# Fitting a nanobody to obscurin-like protein 1

An exposed methionine sat in the middle of our site, with a cysteine and several valines nearby and acidic residues around the rim. That surface belonged to an Ig-like domain of human obscurin-like protein 1.

Our target: PPVHIVDPREHVFVHAITSECVMLACEVDREDAPVRWYKDGQEVEESDFVVLENEGPHRRLVLPATQPSDGGEFQCVAGDECAYFTVTIT

Our starting binder, a 118-residue nanobody: EVQLVESGGGLVQPGRSLTLSCAASGFIDENALEGWYRQAPGKQRELVAAIRKTRLFYADSVKGRFTISRDNAKNSIYLQMNSLRPEDTALYYCARTTEDNGVITTVWGQGTQVTVSS

This is the structural model for those sequences.
């Protein structure tokens, strides 16, 4: 069966100051559904400072210590559905 | 409503140690990222160390010298700072970041000054 994004249902805007933690969260309706995260059209790769989490139906992208270059247009893609986030780090 | 109170700062000579403490009021949020940040005069605030669940984060400049820890019974986090250097001089802040329904909230303490000088 197709997967649906339960939340967010509207475009999310996040504003943070350099060094602050940013967490982007997406909730799907099936705990087994994978998601992919994109930043400015490129799939996000996990690193020491870019953490992807799956917890039950929750999917998160965590940036523990942000720089201005961490800002951009993020997407969480589940099946044919997509959640959108605009992140501005100043 | 969460409030964070830092303590343990002071003036020390290079090579010495300090332990910073941060006590939080309210409930423990298991999904929080908690950490220590510092800001020196004329510089941007930077992450020093953080804890999220079982994962630890350290700035490269402090790896091997600083250790972050959490005591859930006291709802507190600590920063053990060893082999202190003059460049560690800064105002150190405790912070807790949570996310709830798309809203990111960071609560900051007032800061504790650490000065490392001969």
């Amino acid at each position: 069966p197709p997967v649906h994004i339960v939340d967010p249902r509207e475009h999310v805007f996040v504003h943070a100051i350099t060094s602050e933690c940013v967490m982007l969260a997406c909730e799907v309706d099936r705990e087994d559904a994978p998601v992919r995260w994109y930043k400015d059209g490129q799939e996000v790769e996990e690193s020491d400072f870019v953490v992807l989490e799956n917890e039950g139906p929750h999917r998160r992208l965590v940036l523990p210590a942000t720089q201005p270059s961490d800002g951009g247009e993020f997407q969480c893609v589940a099946g044919d559905e997509c959640a959108y986030f605009t992140v501005t780090i100043t | 409503e969460v409030q964070l109170v830092e303590s343990g700062g002071g003036l020390v000579q290079p090579g010495r140690s300090l332990t910073l403490s941060c006590a939080a009021s309210g409930f423990i949020d298991e999904n929080a990222l908690e950490g220590w940040y510092r800001q020196a005069p004329g510089k941007q605030r930077e992450l020093v160390a953080a804890i999220r669940k079982t994962r630890l984060f350290y700035a490269d400049s402090v790896k091997g010298r600083f250790t972050i820890s959490r005591d859930n019974a006291k709802n507190s986090i600590y920063l053990q700072m060893n082999s202190l250097r003059p460049e560690d001089t800064a105002l150190y802040y405790c912070a807790r970041t949570t996310e709830d329904n798309g809203v990111i909230t960071t609560v900051w303490g007032q800061g504790t000054q650490v000065t490392v000088s001969s």

All structures and outcomes here came from computation, and none from experiment. Residues were numbered sequentially along each chain, without an antibody scheme.

At the start, the binder's CDR3 lay across target Met23, its CDR1 reached target Cys21 and Pro64, and its CDR2 faced the target's charged trio of Glu53, Glu55 and Arg60. Each trial mutated the best binder so far, which I'll call the working design.

## Trial 1: Asn31Lys/Tyr58Asn/Thr97Phe

Asn31Lys/Tyr58Asn/Thr97Phe in the binder left predicted binding about as it was. Lys31 gained a salt bridge to target Glu55, while position 58 stayed peripheral. Phe97 kept the threonine's contact with target Cys21 but traded Met23 for Glu20. Gains and losses may have cancelled, and the starting design stayed.

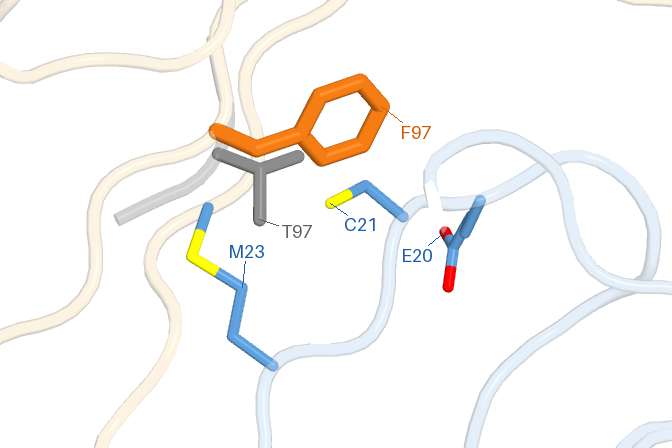
Thr97Phe beside target Glu20, Cys21 and Met23, with the old side chain gray, the new one orange and target residues blue. Here and below, any dashes link polar atoms that lie close in one sampled model; a bond that most other predictions lack is treated as absent in the text.

## Trial 2: Asn31Gln/Thr97Trp/Asn101His

The binder carrying Asn31Gln/Thr97Trp/Asn101His fell far below the working design in predicted binding and was dropped. Both asparagines had only grazed the target, whereas Thr97 had rested on its Cys21 and Met23. Tryptophan may have been too bulky there, but the complex could not be modelled reliably enough to tell.

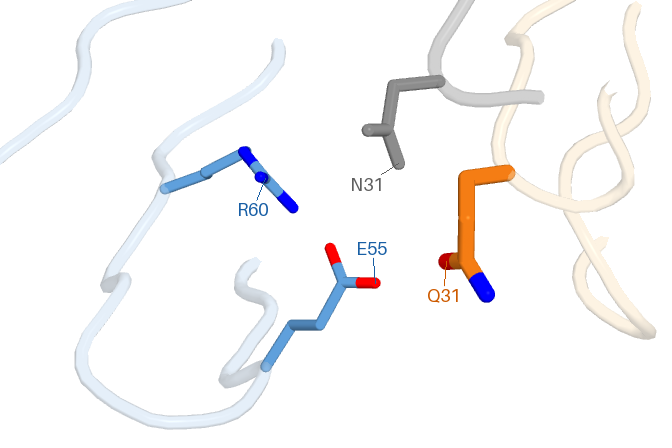
Asn31Gln with target Glu55 and Arg60.

## Trial 3: Gly102Leu

The computed verdict on Gly102Leu was essentially unchanged binding. Glycine in this CDR3 position had skimmed target Val12, while leucine reached Asp7, Pro8 and Ala25. Elsewhere, binder Glu99 slipped off target Met23, one of several losses that perhaps offset the new packing. Leucine was not kept.

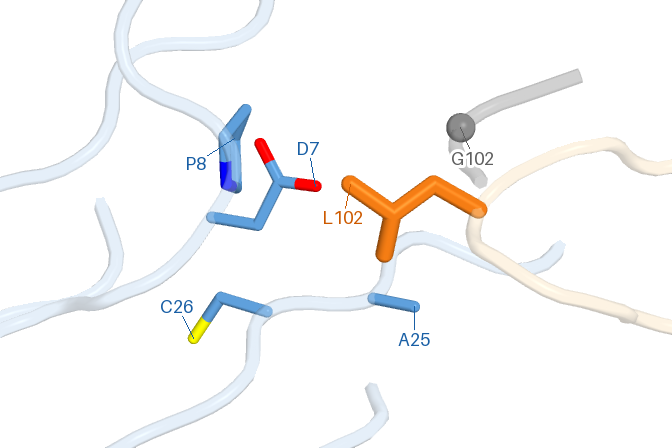
Gly102Leu with target Asp7, Pro8, Ala25 and Cys26.

## Trial 4: Arg52Tyr

Arg52Tyr in the binder greatly strengthened predicted binding. This CDR2 arginine had formed a salt bridge with target Glu53, but also held its positive charge close to target Arg60. Tyrosine preserved the packing against target Met23, Glu53 and Val62, and replaced the salt bridge with a hydrogen bond.

The likely lesson was that a neutral ring with a polar tip suited this partly greasy, partly charged patch, covering it without repulsion. Tyr52 entered the working design.

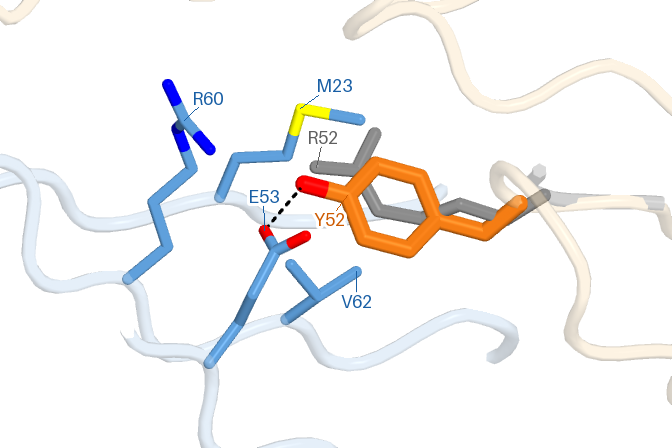
Arg52Tyr with target Met23, Glu53, Arg60 and Val62.

## Trial 5: Ile28Thr/Lys53His/Gly102His

With Ile28Thr/Lys53His/Gly102His, the binder slightly outperformed the working design in modelled binding. His102 hydrogen-bonded to target Asp7 and settled against Pro8 and Val12, where glycine had offered little. His53 gave up lysine's salt bridges to target Glu53 and Glu55 for a hydrogen bond to Glu53, also removing a positive charge near Arg60. Position 28 made no lasting contact. All three mutations went forward, their separate contributions unresolved.

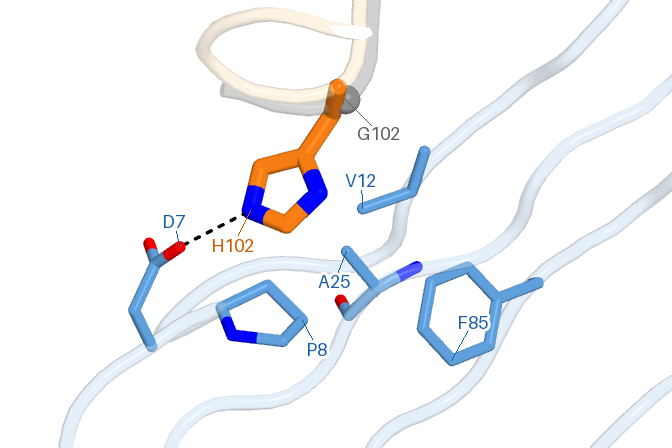
Gly102His with target Asp7, Pro8, Val12, Ala25 and Phe85.

## Trial 6: Tyr52Ser/Glu99Val/His102Phe

The verdict on Tyr52Ser/Glu99Val/His102Phe was sharply reduced predicted binding, and the set was discarded. Ser52 still hydrogen-bonded to target Glu53 but lost the ring's packing, including that on Met23, Val51 and Val62. Val99 and Phe102 both reached target Ala25, although phenylalanine could not keep histidine's hydrogen bond to target Asp7. Losing the tyrosine ring was a plausible cause, though not an isolated one.

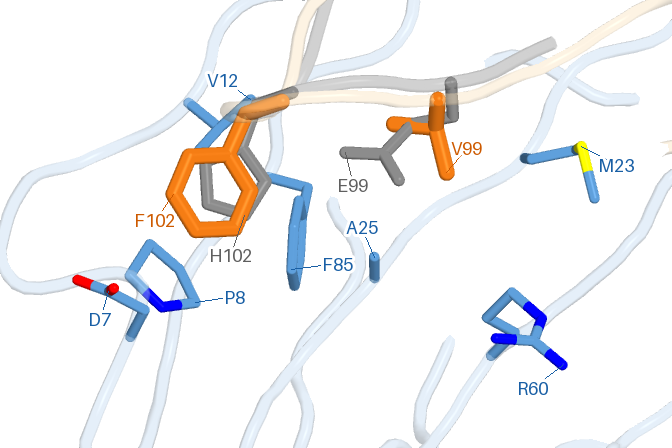
His102Phe/Glu99Val with target Asp7, Pro8, Val12, Met23 and Ala25.

## Trial 7: Leu33Met/Thr97Met

Leu33Met/Thr97Met was predicted to weaken binding greatly and was not retained. Met33 touched target Cys21 and Pro64, just as leucine had. Met97 kept target Cys21 but lost Met23, and binder Ile104 came off that methionine too. Longer, more flexible side chains may have disturbed the fit at the center of the site.

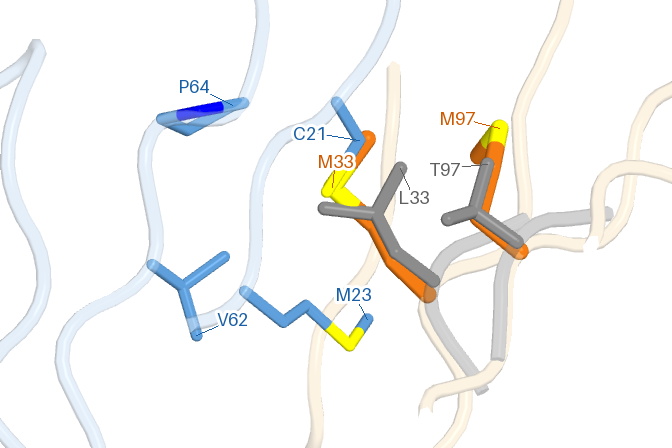
Leu33Met/Thr97Met with target Cys21, Met23, Val62 and Pro64.

## Trial 8: Ala32Leu/Tyr58Leu/His102Thr

The binder bearing Ala32Leu/Tyr58Leu/His102Thr trailed the working design by a wide margin in computed binding. Both leucines lost their predecessors' faint contacts. Thr102 kept the hydrogen bond to target Asp7 but shifted from Pro8 and Val12 toward Ala25 and Cys26. Binder Tyr52, Phe57 and Glu99 each shed some packing, suggesting a broader disturbance. Nothing was carried forward.

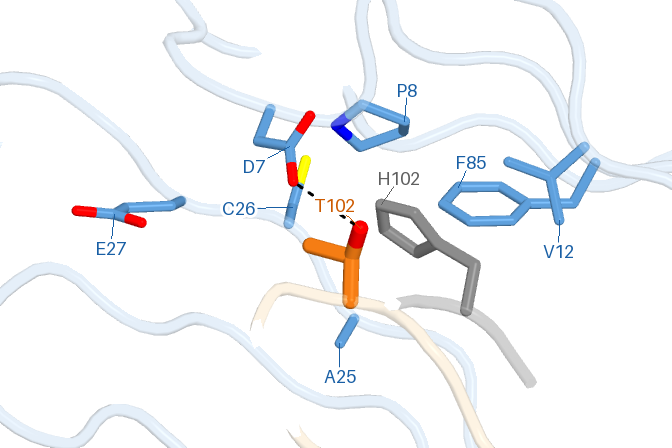
His102Thr with target Asp7, Pro8, Val12, Ala25 and Cys26.

## Trial 9: Asn31Glu/His53Asn/Thr97Phe

For Asn31Glu/His53Asn/Thr97Phe, the computed verdict was slightly reduced binding, so the working design stood. Position 31, previously marginal, gained a salt bridge to target Arg60 but brought negative charge near Glu53 and Glu55. Asn53 preserved histidine's hydrogen bond. Phe97 again left target Met23, and binder Tyr52 lost both that methionine and its hydrogen bond, perhaps outweighing the new salt bridge.

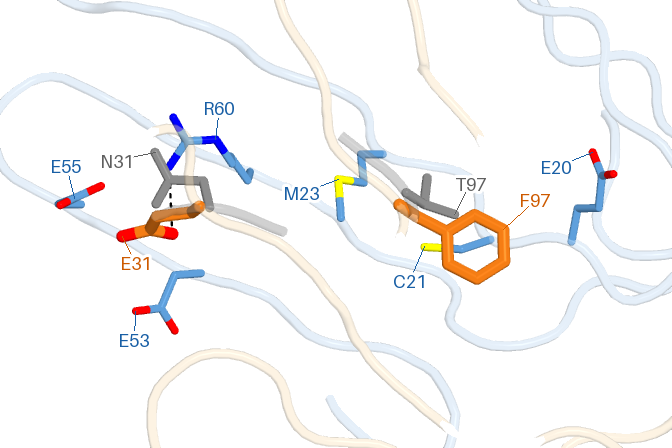
Asn31Glu/Thr97Phe with target Glu20, Cys21, Met23, Glu53, Glu55 and Arg60.

## Trial 10: Ala32Ser/His53Asn/Glu99Tyr

Ala32Ser/His53Asn/Glu99Tyr in the binder weakened predicted binding severely and was set aside. Ser32 brushed target Met23 as alanine had, and Asn53 maintained the hydrogen bond to target Glu53. Tyr99 extended its packing from target Met23 to Leu24 and Ala25, even hydrogen-bonding to the Ala25 backbone. These contacts did not explain so large a loss.

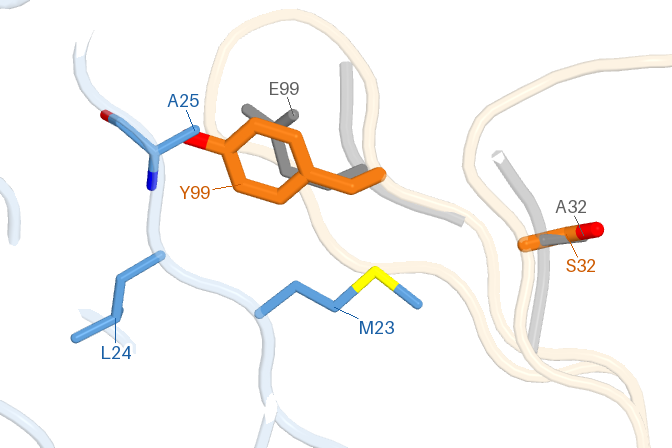
Glu99Tyr/Ala32Ser with target Met23, Leu24 and Ala25.

## Trial 11: His53Lys/Thr105Lys

The binder carrying His53Lys/Thr105Lys edged past the working design in predicted binding. Restoring Lys53 replaced a hydrogen bond with salt bridges to target Glu53 and Glu55, despite the nearby Arg60. Position 105 had no stable contact before or after. Added positive charge plausibly suited this acidic site, though neither mutation was tested alone. Both were kept.

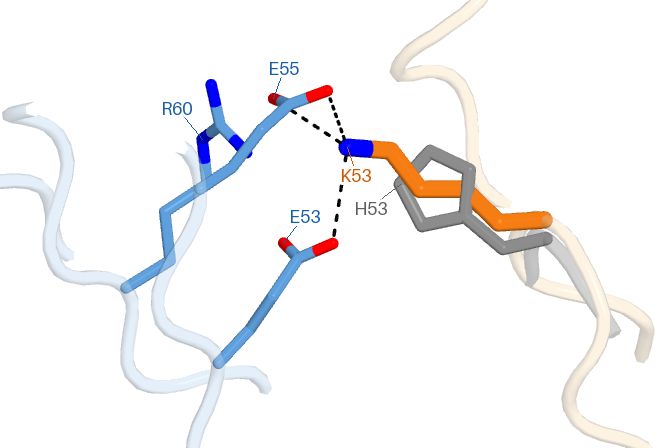
His53Lys with target Glu53, Glu55 and Arg60.

## Trial 12: Thr28Ile/Glu99Leu/Asn101Asp

The verdict on Thr28Ile/Glu99Leu/Asn101Asp was little change in modelled binding, and none was adopted. Position 28 remained out of contact. Leu99 added target Ala25 to its Met23 contact, but binder Tyr52 lost that methionine. Asp101, replacing an unengaged asparagine, put negative charge near target Asp7. These effects may have balanced.

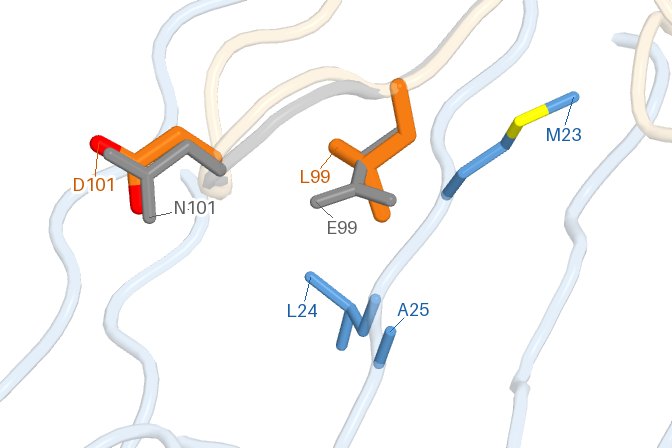
Glu99Leu/Asn101Asp with target Met23, Leu24 and Ala25.

## Trial 13: Asn31Asp/Arg55Met/Glu99Phe

Asn31Asp/Arg55Met/Glu99Phe weakened predicted binding and was rejected. Arg55 had formed a salt bridge with target Glu46 and leaned on Val51; methionine surrendered both to lie against target Glu53. Asp31 lost asparagine's light contacts, and Phe99 added target Cys21. Binder Tyr52 also switched its hydrogen bond from target Glu53 to Arg60, so a rearranged CDR2 interface may have contributed.

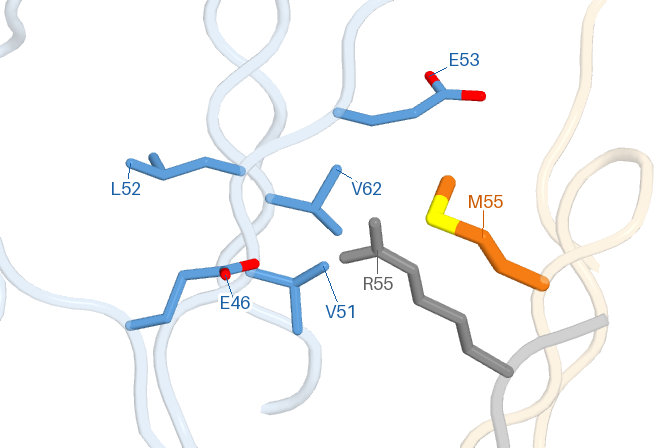
Arg55Met with target Glu46, Val51 and Glu53.

## Trial 14: Glu99Leu

With Glu99Leu alone, the binder roughly matched the working design in computed binding. Leucine covered target Leu24 and Ala25 as well as Met23, but binder Tyr52 again lost its hold on the methionine. Packing seemed to have been redistributed with no net benefit, and Glu99 stayed.

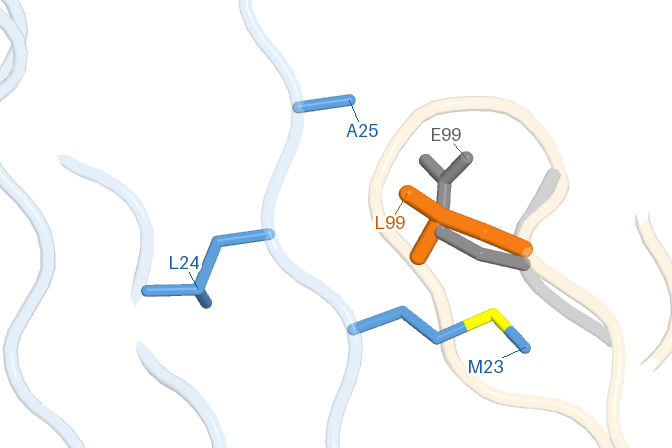
Glu99Leu with target Met23, Leu24 and Ala25.

## Trial 15: Asn31Tyr/Thr97Ile/Ile104Tyr

The computed verdict on Asn31Tyr/Thr97Ile/Ile104Tyr was greatly reduced binding, and the set was dropped. Asn31 had been peripheral, but Thr97 and Ile104 had together covered target Cys21, Val22 and Met23. Larger side chains might have crowded that strand, although no trustworthy structure emerged to show it.

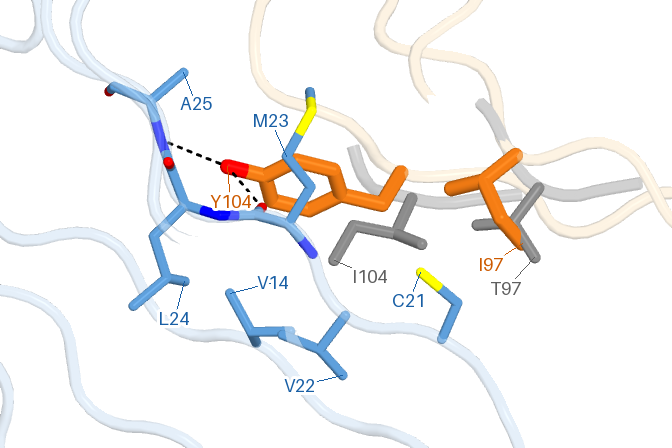
Ile104Tyr/Thr97Ile with target Val14, Cys21, Val22 and Met23.

## What this target wanted

The best design overall came from trial 11: EVQLVESGGGLVQPGRSLTLSCAASGFTDENALEGWYRQAPGKQRELVAAIYKTRLFYADSVKGRFTISRDNAKNSIYLQMNSLRPEDTALYYCARTTEDNHVIKTVWGQGTQVTVSS

It carried Ile28Thr/Arg52Tyr/Gly102His/Thr105Lys, had a confidently modelled interface and was predicted to bind far better than the start.

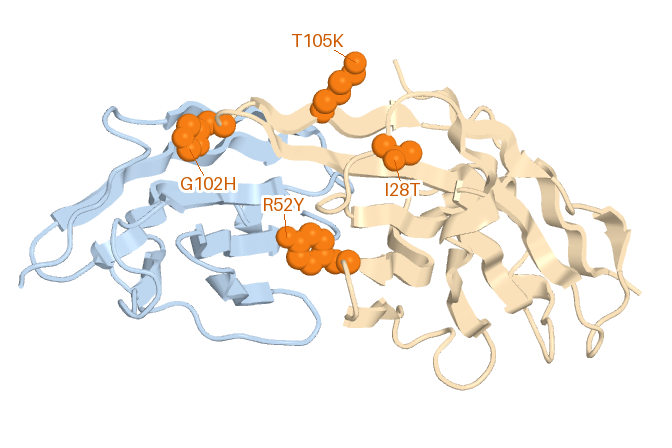
The final complex, with the target pale blue, the binder pale orange and the Ile28Thr/Arg52Tyr/Gly102His/Thr105Lys side chains as orange spheres.

Most clearly, the predictions favored tyrosine at binder position 52, a neutral ring that covered target Met23 and Val62 while hydrogen-bonding to Glu53. They also favored keeping the binder's modestly sized Leu33, Thr97 and Ile104 along target residues 21 to 23. Binder Leu47 and Phe57 supplied further packing but were never varied.

At the acidic rim, the favored design paired binder Lys53 with target Glu53 and Glu55, binder Arg55 with target Glu46, and binder Lys63 with target Asp48. Its His102 offered target Asp7 both packing and a hydrogen bond.

The predictions argued against arginine or serine at binder position 52, and gave no reward for leucine's extra packing at 99 or 102. Enlarging binder Thr97 never accompanied a gain, and both replacements of Ala32 accompanied large losses. Those two warnings, like the one about serine at 52, rested on combined mutations, but the safer course appeared to be keeping positions 32 and 97 small and target Met23 covered.